Shaping a nanobody interface against an acyl-CoA thioesterase

This site on an acyl-CoA thioesterase from Sphingomonadaceae mixes acidic and basic side chains with hydrophobic ones across helices, strands and loops. A nanobody has to cover the nonpolar surface without leaving buried polar groups unpaired. All structures and effects here come from computational assessment of the interface, with nothing measured experimentally.

Target sequence: MTAEFAHFHSFRVRFAEVDAQAVVFNSRYLEYADIVLTEFMRAADVPILGPDSFEMHVVQANVQYRQPLRLDDAVEGWMRIDRIGRSSIAFEVELRPAGTAMASAVIVLHYVHVDLATGKSAEIPPMIRARLESCPAGR

Starting nanobody, numbered sequentially along the chain: EVQLVESGGGLVQPGRSLTLSCAASGSTYTYVIMGWYRQAPGKQRELVAAILLEQTAYADSVKGRFTISRDNAKNSIYLQMNSLRPEDTALYYCARRPVFLGSERYWGQGTQVTVSS

Predicted structure:
Amino acid sequence: MTAEFAHFHSFRVRFAEVDAQAVVFNSRYLEYADIVLTEFMRAADVPILGPDSFEMHVVQANVQYRQPLRLDDAVEGWMRIDRIGRSSIAFEVELRPAGTAMASAVIVLHYVHVDLATGKSAEIPPMIRARLESCPAGR
Amino acid sequence: EVQLVESGGGLVQPGRSLTLSCAASGSTYTYVIMGWYRQAPGKQRELVAAILLEQTAYADSVKGRFTISRDNAKNSIYLQMNSLRPEDTALYYCARRPVFLGSERYWGQGTQVTVSS
């Protein structure tokens, strides 16, 4: 059973983010996904800053480039949790041109929770799991 | 690719103040966590303060005495350290990382703060 997509971030593509043909550099797509995920975590009240922050390490990122994003495009970041395992989480991010339901890019991010002291994967804390699972719709 | 350069350390008496600075080069992207860490001799490196956009967080041992701030135009962060104690003596590091993208942290070389009579 998959959660529905919700909207967490809006932005406009800036000059520094595009190549000479005014097309967004591929590396920027992961940065956009990171922002969308950050706004989701803030909405879910998952600590991302300070000594209590929840630490995740990306282990796989898959980007589908369906349509190019271009300078001055207004873009909406939509996402959902695809799966939460014992120590792993998969997120699906869609970058949608404003006013459309069609994604220009689909980004699937796989993370593993890591205990900072040991550097090894660890079980997602129950309180964090509850917060992730109970944050259904964004804004 | 990203370079971090700390400055502002030194020797000060207890109760005095210092301001640390960290200038970042190589990226203007503002959705990153920046922070100050410190490591005293024989101890593990510990978080002192962190900032993401307008949000800040502090270690309990420095709350009320230290303030982190950010200047996006200069791509820099600062640590205002007031009411310094001998226990604040450490090598202070600036760090930069994405929120969830990648596991790598970029570290500066460190600046020494020594608090003693």

The first variant, binder changes Tyr31Lys and Leu101Ile, scores below the starting design, our initial baseline. In CDR1, Lys31 still touches target Ile35 but lacks the tyrosine's hydrogen bond to target Glu39, and no salt bridge replaces it. In CDR3, Ile101 trades target Glu31 for Leu109. The lost hydrogen bond is a plausible cost, though either change could be responsible.

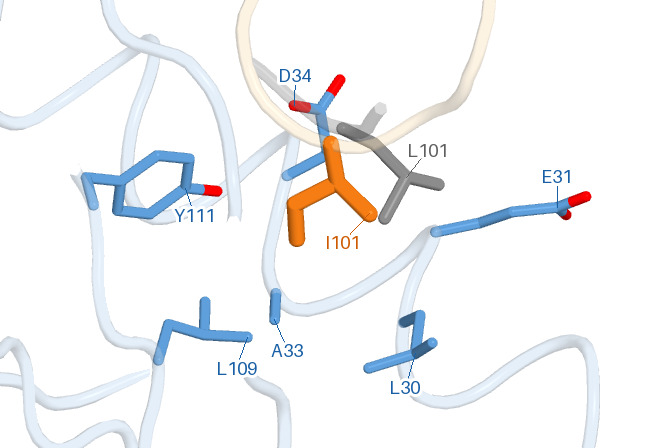
Leu101Ile, with the old side chain gray, the new one orange, and target residues including Leu30, Asp34 and Leu109 blue. Here and below, any dashes link polar atoms that lie close in one sampled model; the description keeps to bonds found in a majority of the models.

Val99Lys with Phe100Met is predicted to weaken binding. Both original CDR3 residues hydrogen-bond through their backbones to target Asp34, and the phenyl ring sits in a largely hydrophobic pocket of target Leu37, Thr38, Met41, Ile48, Met56 and Tyr111. The replacements only graze the target, suggesting that the loop tip has come unseated.

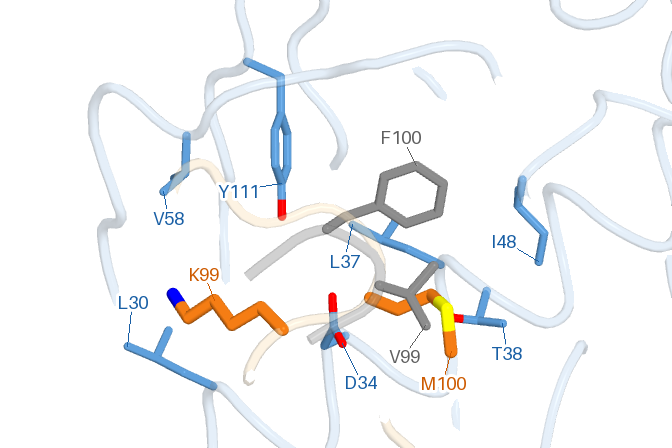
Val99Lys and Phe100Met, with target Asp34, Leu37 and Tyr111.

Pro98Phe with Phe100Leu scores about level with the baseline and is not kept. Phe98 reaches target Glu31, where proline made little contact. Leu100 preserves the backbone hydrogen bonds and much of the pocket packing, but loses target Thr38 and Ile48. Leucine may be adequate, or the two changes may offset each other.

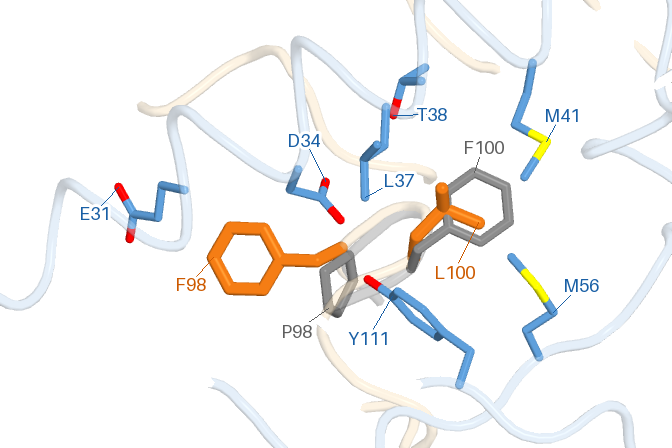
Pro98Phe and Phe100Leu, with target Glu31, Met41 and Tyr111.

With Tyr31His and Pro98Arg, the modelled interface improves, and this becomes the baseline. His31 hydrogen-bonds to target Thr38 instead of Glu39 and also lies against that helix's Asp34 and Ile35. Arg98 forms a salt bridge with target Glu31. Both seem suited to this acidic helix, but their contributions cannot be separated.

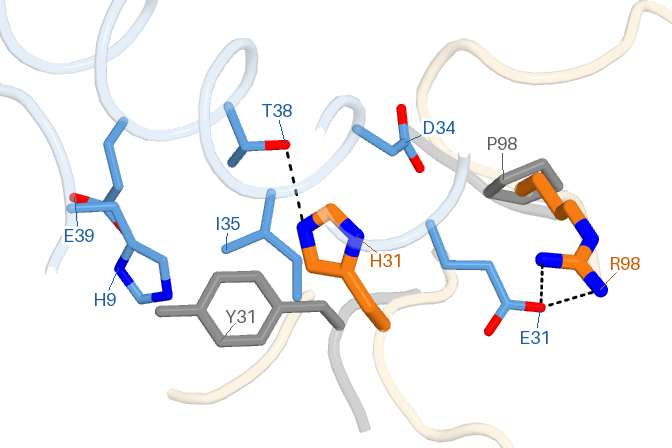
Tyr31His and Pro98Arg, with target Glu31, Thr38 and Glu39.

Ile33Thr with Arg105Leu scores far below the new baseline. In CDR1, Thr33 still meets target Leu49, but offers it a smaller, more polar surface. In CDR3, Leu105 gives up the arginine's salt bridge to target Glu55. Binder Phe100 also loses some pocket contacts and its hydrogen bond to target Asp34, so the disturbance appears to spread.

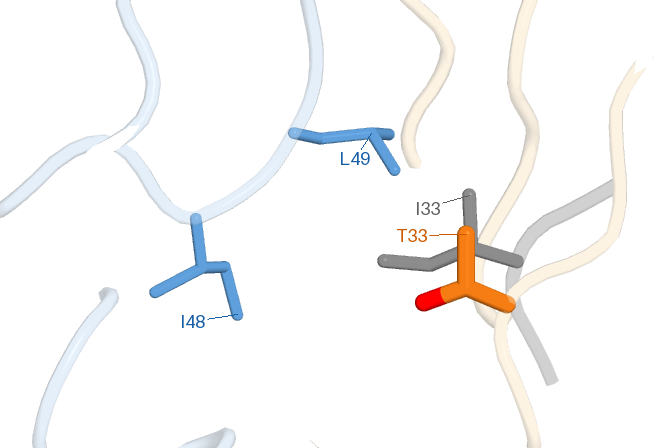
Ile33Thr, with target Ile48 and Leu49.

Ile33Leu alone underperforms in silico. Either isomer rests against target Leu49, so the contacts do not explain the difference. Since size and hydrophobicity hardly change, the likely inference is that the exact shape of isoleucine matters.

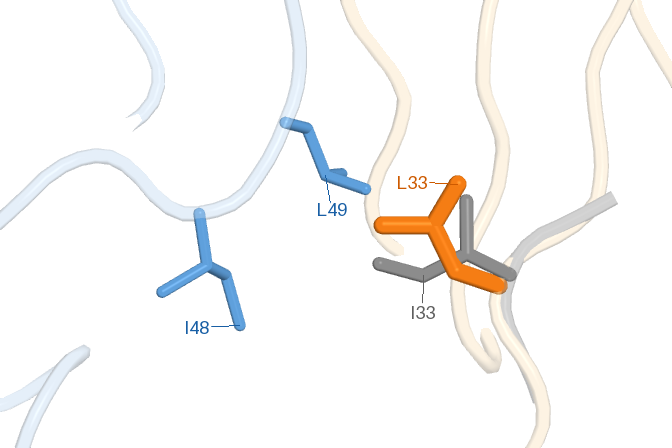
Ile33Leu, with target Ile48 and Leu49.

Arg98Pro with Glu104Pro outperforms the baseline in silico, and both are carried forward. Restoring Pro98 removes the salt bridge to target Glu31, while binder position 104 has no lasting target contact before or after. Binder His31 switches its hydrogen bond from target Thr38 to Glu39, and binder Tyr29 gains contact with target Glu17 and Ile35. The prolines may stiffen CDR3 favorably, and removing a carboxylate may help against an acidic site, but neither effect is isolated.

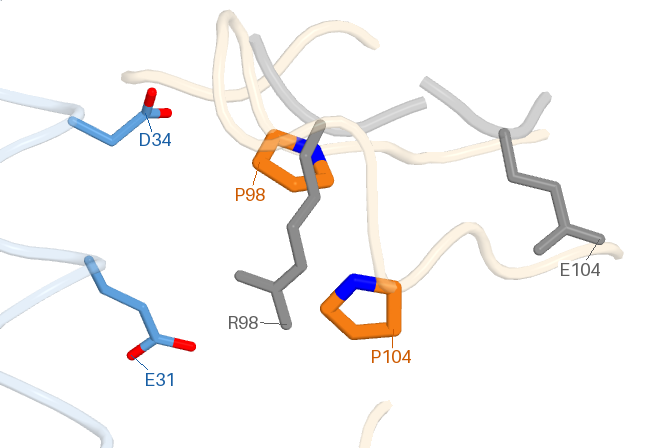
Arg98Pro and Glu104Pro, with target Glu31 and Asp34.

Tyr29Ile leaves predicted binding essentially unchanged, so tyrosine stays. This CDR1 tyrosine touches target Arg14, Glu17, Glu31 and Ile35 and hydrogen-bonds to target Arg28 and Glu31, whereas isoleucine makes no persistent contact. Either those interactions are worth little, or new CDR2 packing against target Thr38 and Ile48 compensates.

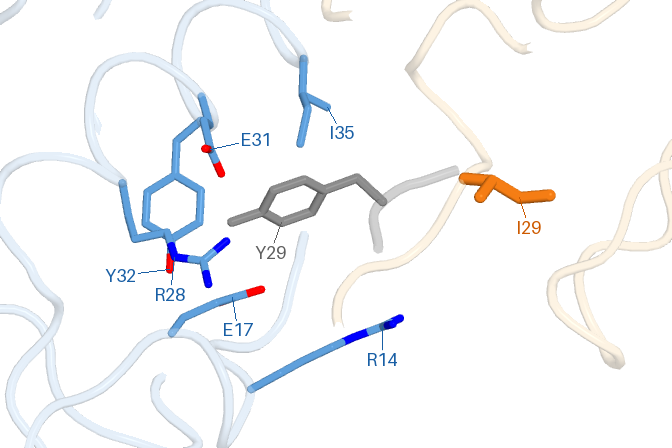
Tyr29Ile, with target Arg14, Glu17, Arg28 and Glu31.

Ser27Met with Ile33Tyr is predicted to weaken binding greatly. In the baseline, these CDR1 positions supply a hydrogen bond to target Arg28 and packing against target Leu49, respectively. The variant cannot be placed reliably, so there are no new contacts to interpret. Crowding by the tyrosine ring is one possibility.

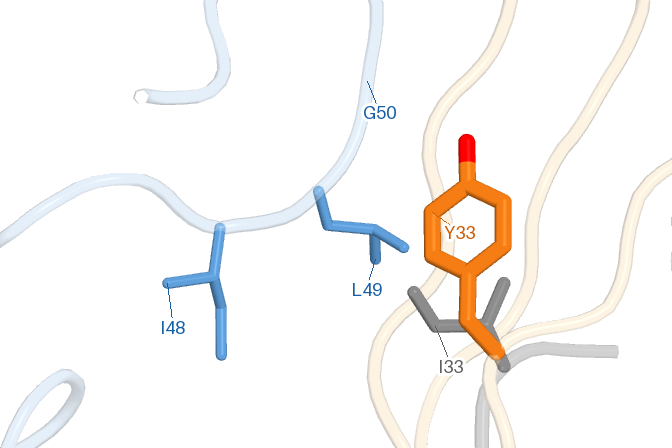
Ile33Tyr, with target Ile48, Leu49 and Gly50.

Phe100Lys on its own scores far below the baseline, again without a trustworthy binding geometry. Here the responsible change is unambiguous. Lysine would bring a charge among target Leu37, Met41, Ile48 and Met56, which probably cannot repay the cost of stripping away its water.

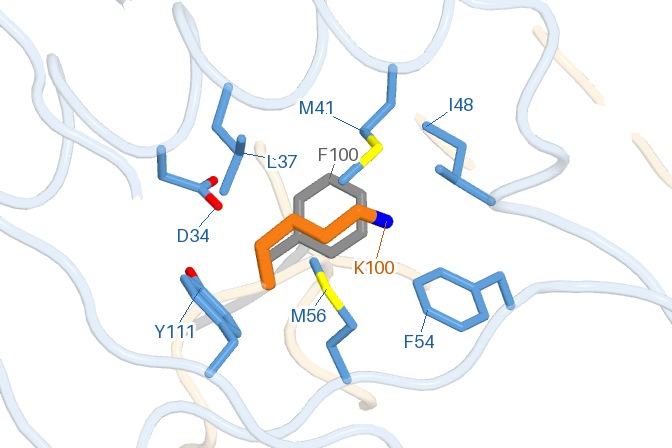
Phe100Lys, with target Leu37, Met41, Met56 and Tyr111.

When His31Arg is combined with Phe100Tyr, the modelled interface deteriorates. Arg31 forms a salt bridge with target Glu39 but also approaches the like charge of target Arg42. Tyr100 keeps the backbone bond to target Asp34 while losing target Thr38 and Ile48. Charge repulsion, a hydroxyl in a nonpolar pocket, or both could account for the decline.

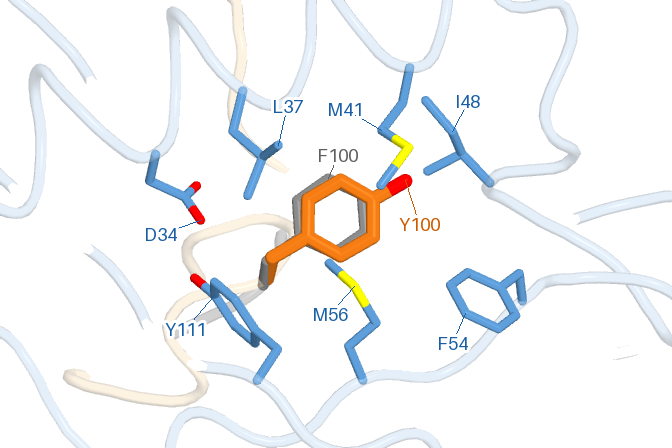
Phe100Tyr, with target Asp34, Met41, Ile48 and Tyr111.

Tyr29Phe with His31Tyr scores on a par with the baseline, which stands. Phe29 loses the tyrosine's steady contacts, while Tyr31 retains histidine's partners, including the hydrogen bond to target Glu39, and adds target His9. This again suggests that position 29 is forgiving, and that either polar ring can serve at 31.

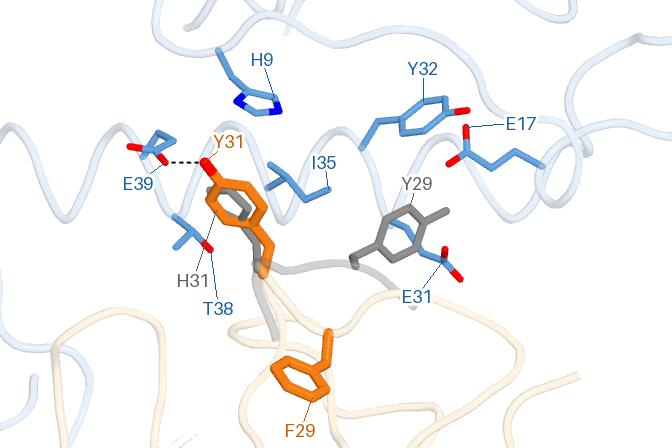
Tyr29Phe and His31Tyr, with target His9, Glu17, Ile35 and Glu39.

Leu52Val with Val99Asn underperforms by a wide margin in silico. The shorter Val52 in CDR2 still reaches target Ile48 and Leu49. Asn99 keeps the backbone bond to target Asp34, but exchanges valine's packing against target Thr38 and Ile48 for a hydrogen bond to that threonine. Reduced hydrophobic burial at either position may outweigh the new bond.

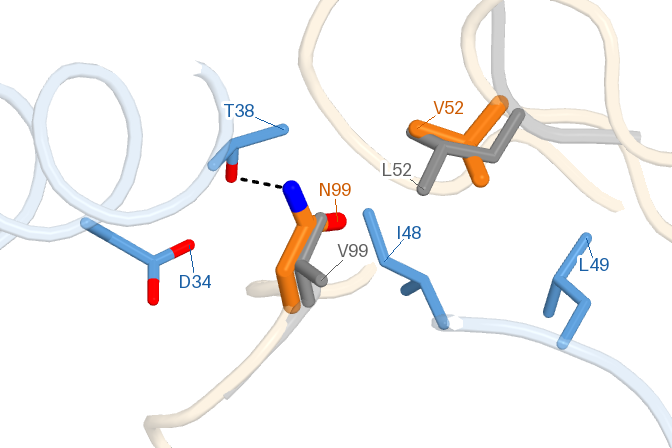
Leu52Val and Val99Asn, with target Thr38, Ile48 and Leu49.

His31Tyr with Gly102Ser makes no appreciable difference to predicted binding, and neither is retained. Tyr31 again adds target His9 and preserves the bond to target Glu39. Ser102 in CDR3 merely brushes target Val58, where glycine had no stable partner, so it seems to add little.

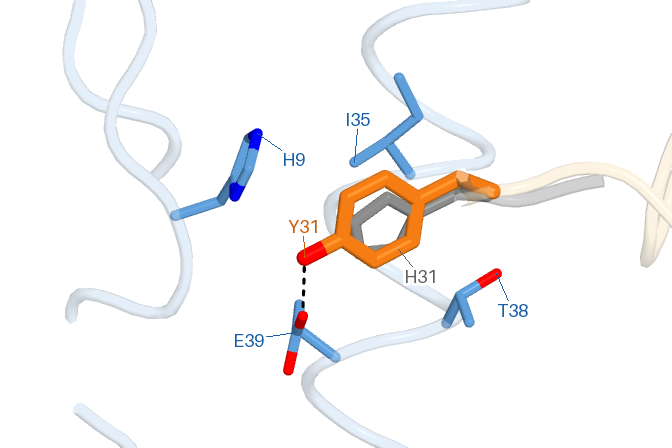
His31Tyr, with target His9, Ile35, Thr38 and Glu39.

With Ile33Trp and Val99Asn, the modelled interface deteriorates sharply. Trp33 hydrogen-bonds to the backbone of target Leu49 in place of isoleucine's packing, and Asn99 retains only a glancing contact with target Asp34. The whole binder shifts, perhaps because the indole is too bulky for the original fit, though the asparagine may contribute too.

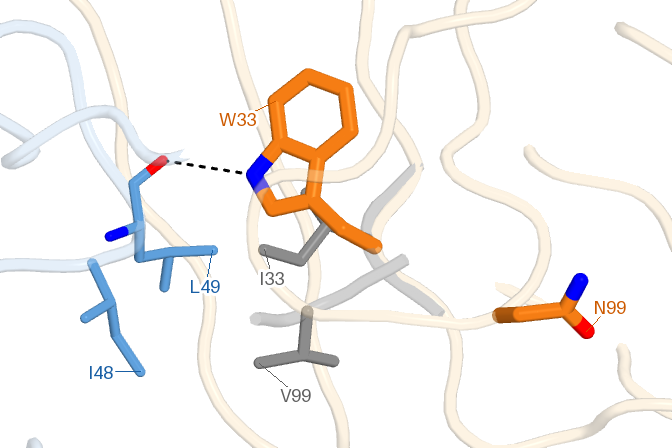
Ile33Trp and Val99Asn, with target Ile48 and Leu49 and the old binder superimposed on the new pose.

Ile33Val with Val99Leu scores far below the baseline. Both positions keep their target partners, so their own contacts offer no explanation. Elsewhere, binder His31 loses its bond to target Glu39, and binder Tyr29 loses some packing. Small differences in volume may be enough to alter how the nanobody sits.

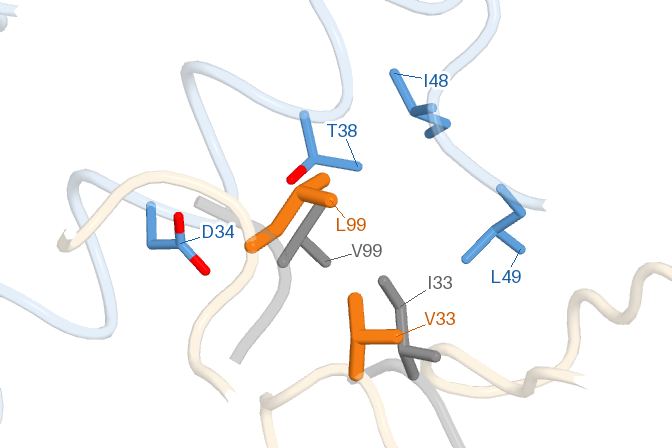
Ile33Val and Val99Leu, with target Asp34, Thr38, Ile48 and Leu49.

Ser27Asp performs about like the baseline in silico and is not adopted. Serine's hydrogen bond to target Arg28 becomes a salt bridge, but the new carboxylate also lies near target Glu31. Attraction and repulsion plausibly cancel.

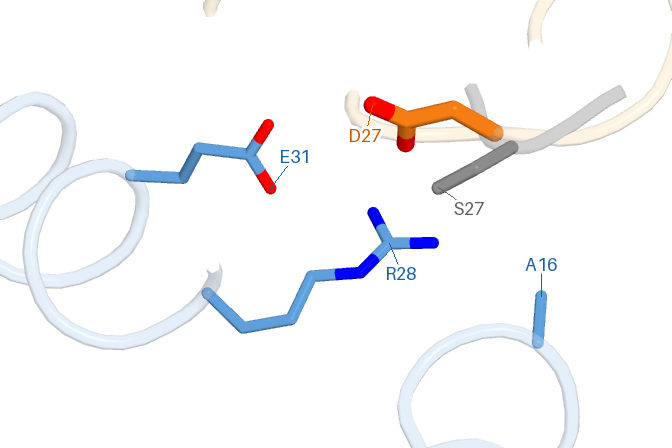
Ser27Asp, with target Ala16, Arg28 and Glu31.

Ser27Pro is predicted to strengthen binding and is kept. Proline gives up the hydrogen bond to target Arg28 and settles against target Ala16, while binder Tyr29 loses packing with target Glu17 and Ile35. A small nonpolar contact, perhaps with a more constrained CDR1 backbone, appears to outweigh those losses.

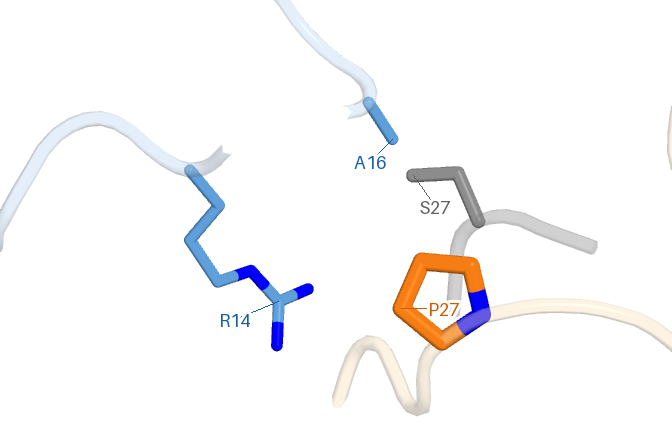
Ser27Pro, with target Arg14 and Ala16 and the old binder superimposed on the new pose.

The best design overall therefore carries Ser27Pro, Tyr31His and Glu104Pro. It scores far above the start, and its interface is predicted with confidence.

Final sequence: EVQLVESGGGLVQPGRSLTLSCAASGPTYTHVIMGWYRQAPGKQRELVAAILLEQTAYADSVKGRFTISRDNAKNSIYLQMNSLRPEDTALYYCARRPVFLGSPRYWGQGTQVTVSS

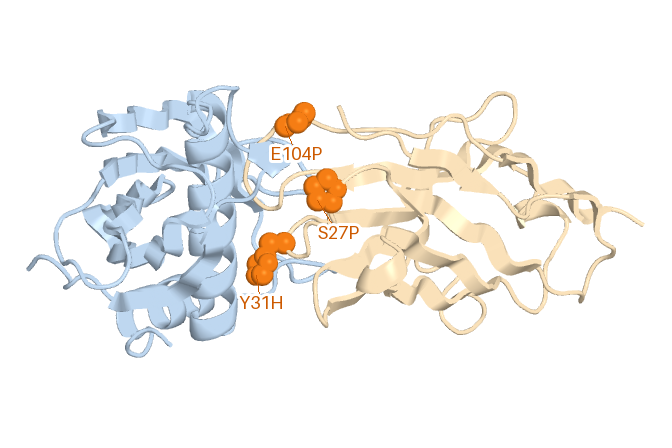
The final complex, with the target pale blue, the binder pale orange, and side chains that differ from the start as orange spheres.

The predictions favor a hydrophobic CDR3 tip, Val99, Phe100 and Leu101, whose backbone hydrogen-bonds to target Asp34. Position 100 needs a nonpolar side chain for the pocket around target Leu37, Met41, Met56 and Tyr111, with leucine a possible substitute. Binder Ile33 and Leu52 cover the target's Ile48 and Leu49 loop, while binder Glu54 pairs with target Arg42.

Around that core, the predictions favor a hydrogen-bonding ring, histidine or tyrosine, at binder position 31 facing target Glu39, and proline at 27 against target Ala16. Prolines at binder positions 98 and 104 are supported as a pair, and position 29 is permissive. Avoid lysine at 100 and replacements of Ile33. Val99 is also best left alone, since every variant changing it scores lower, although always with a second change present. Added salt bridges bring no dependable predicted gain on this surface, where an attractive charge often has a repulsive neighbor.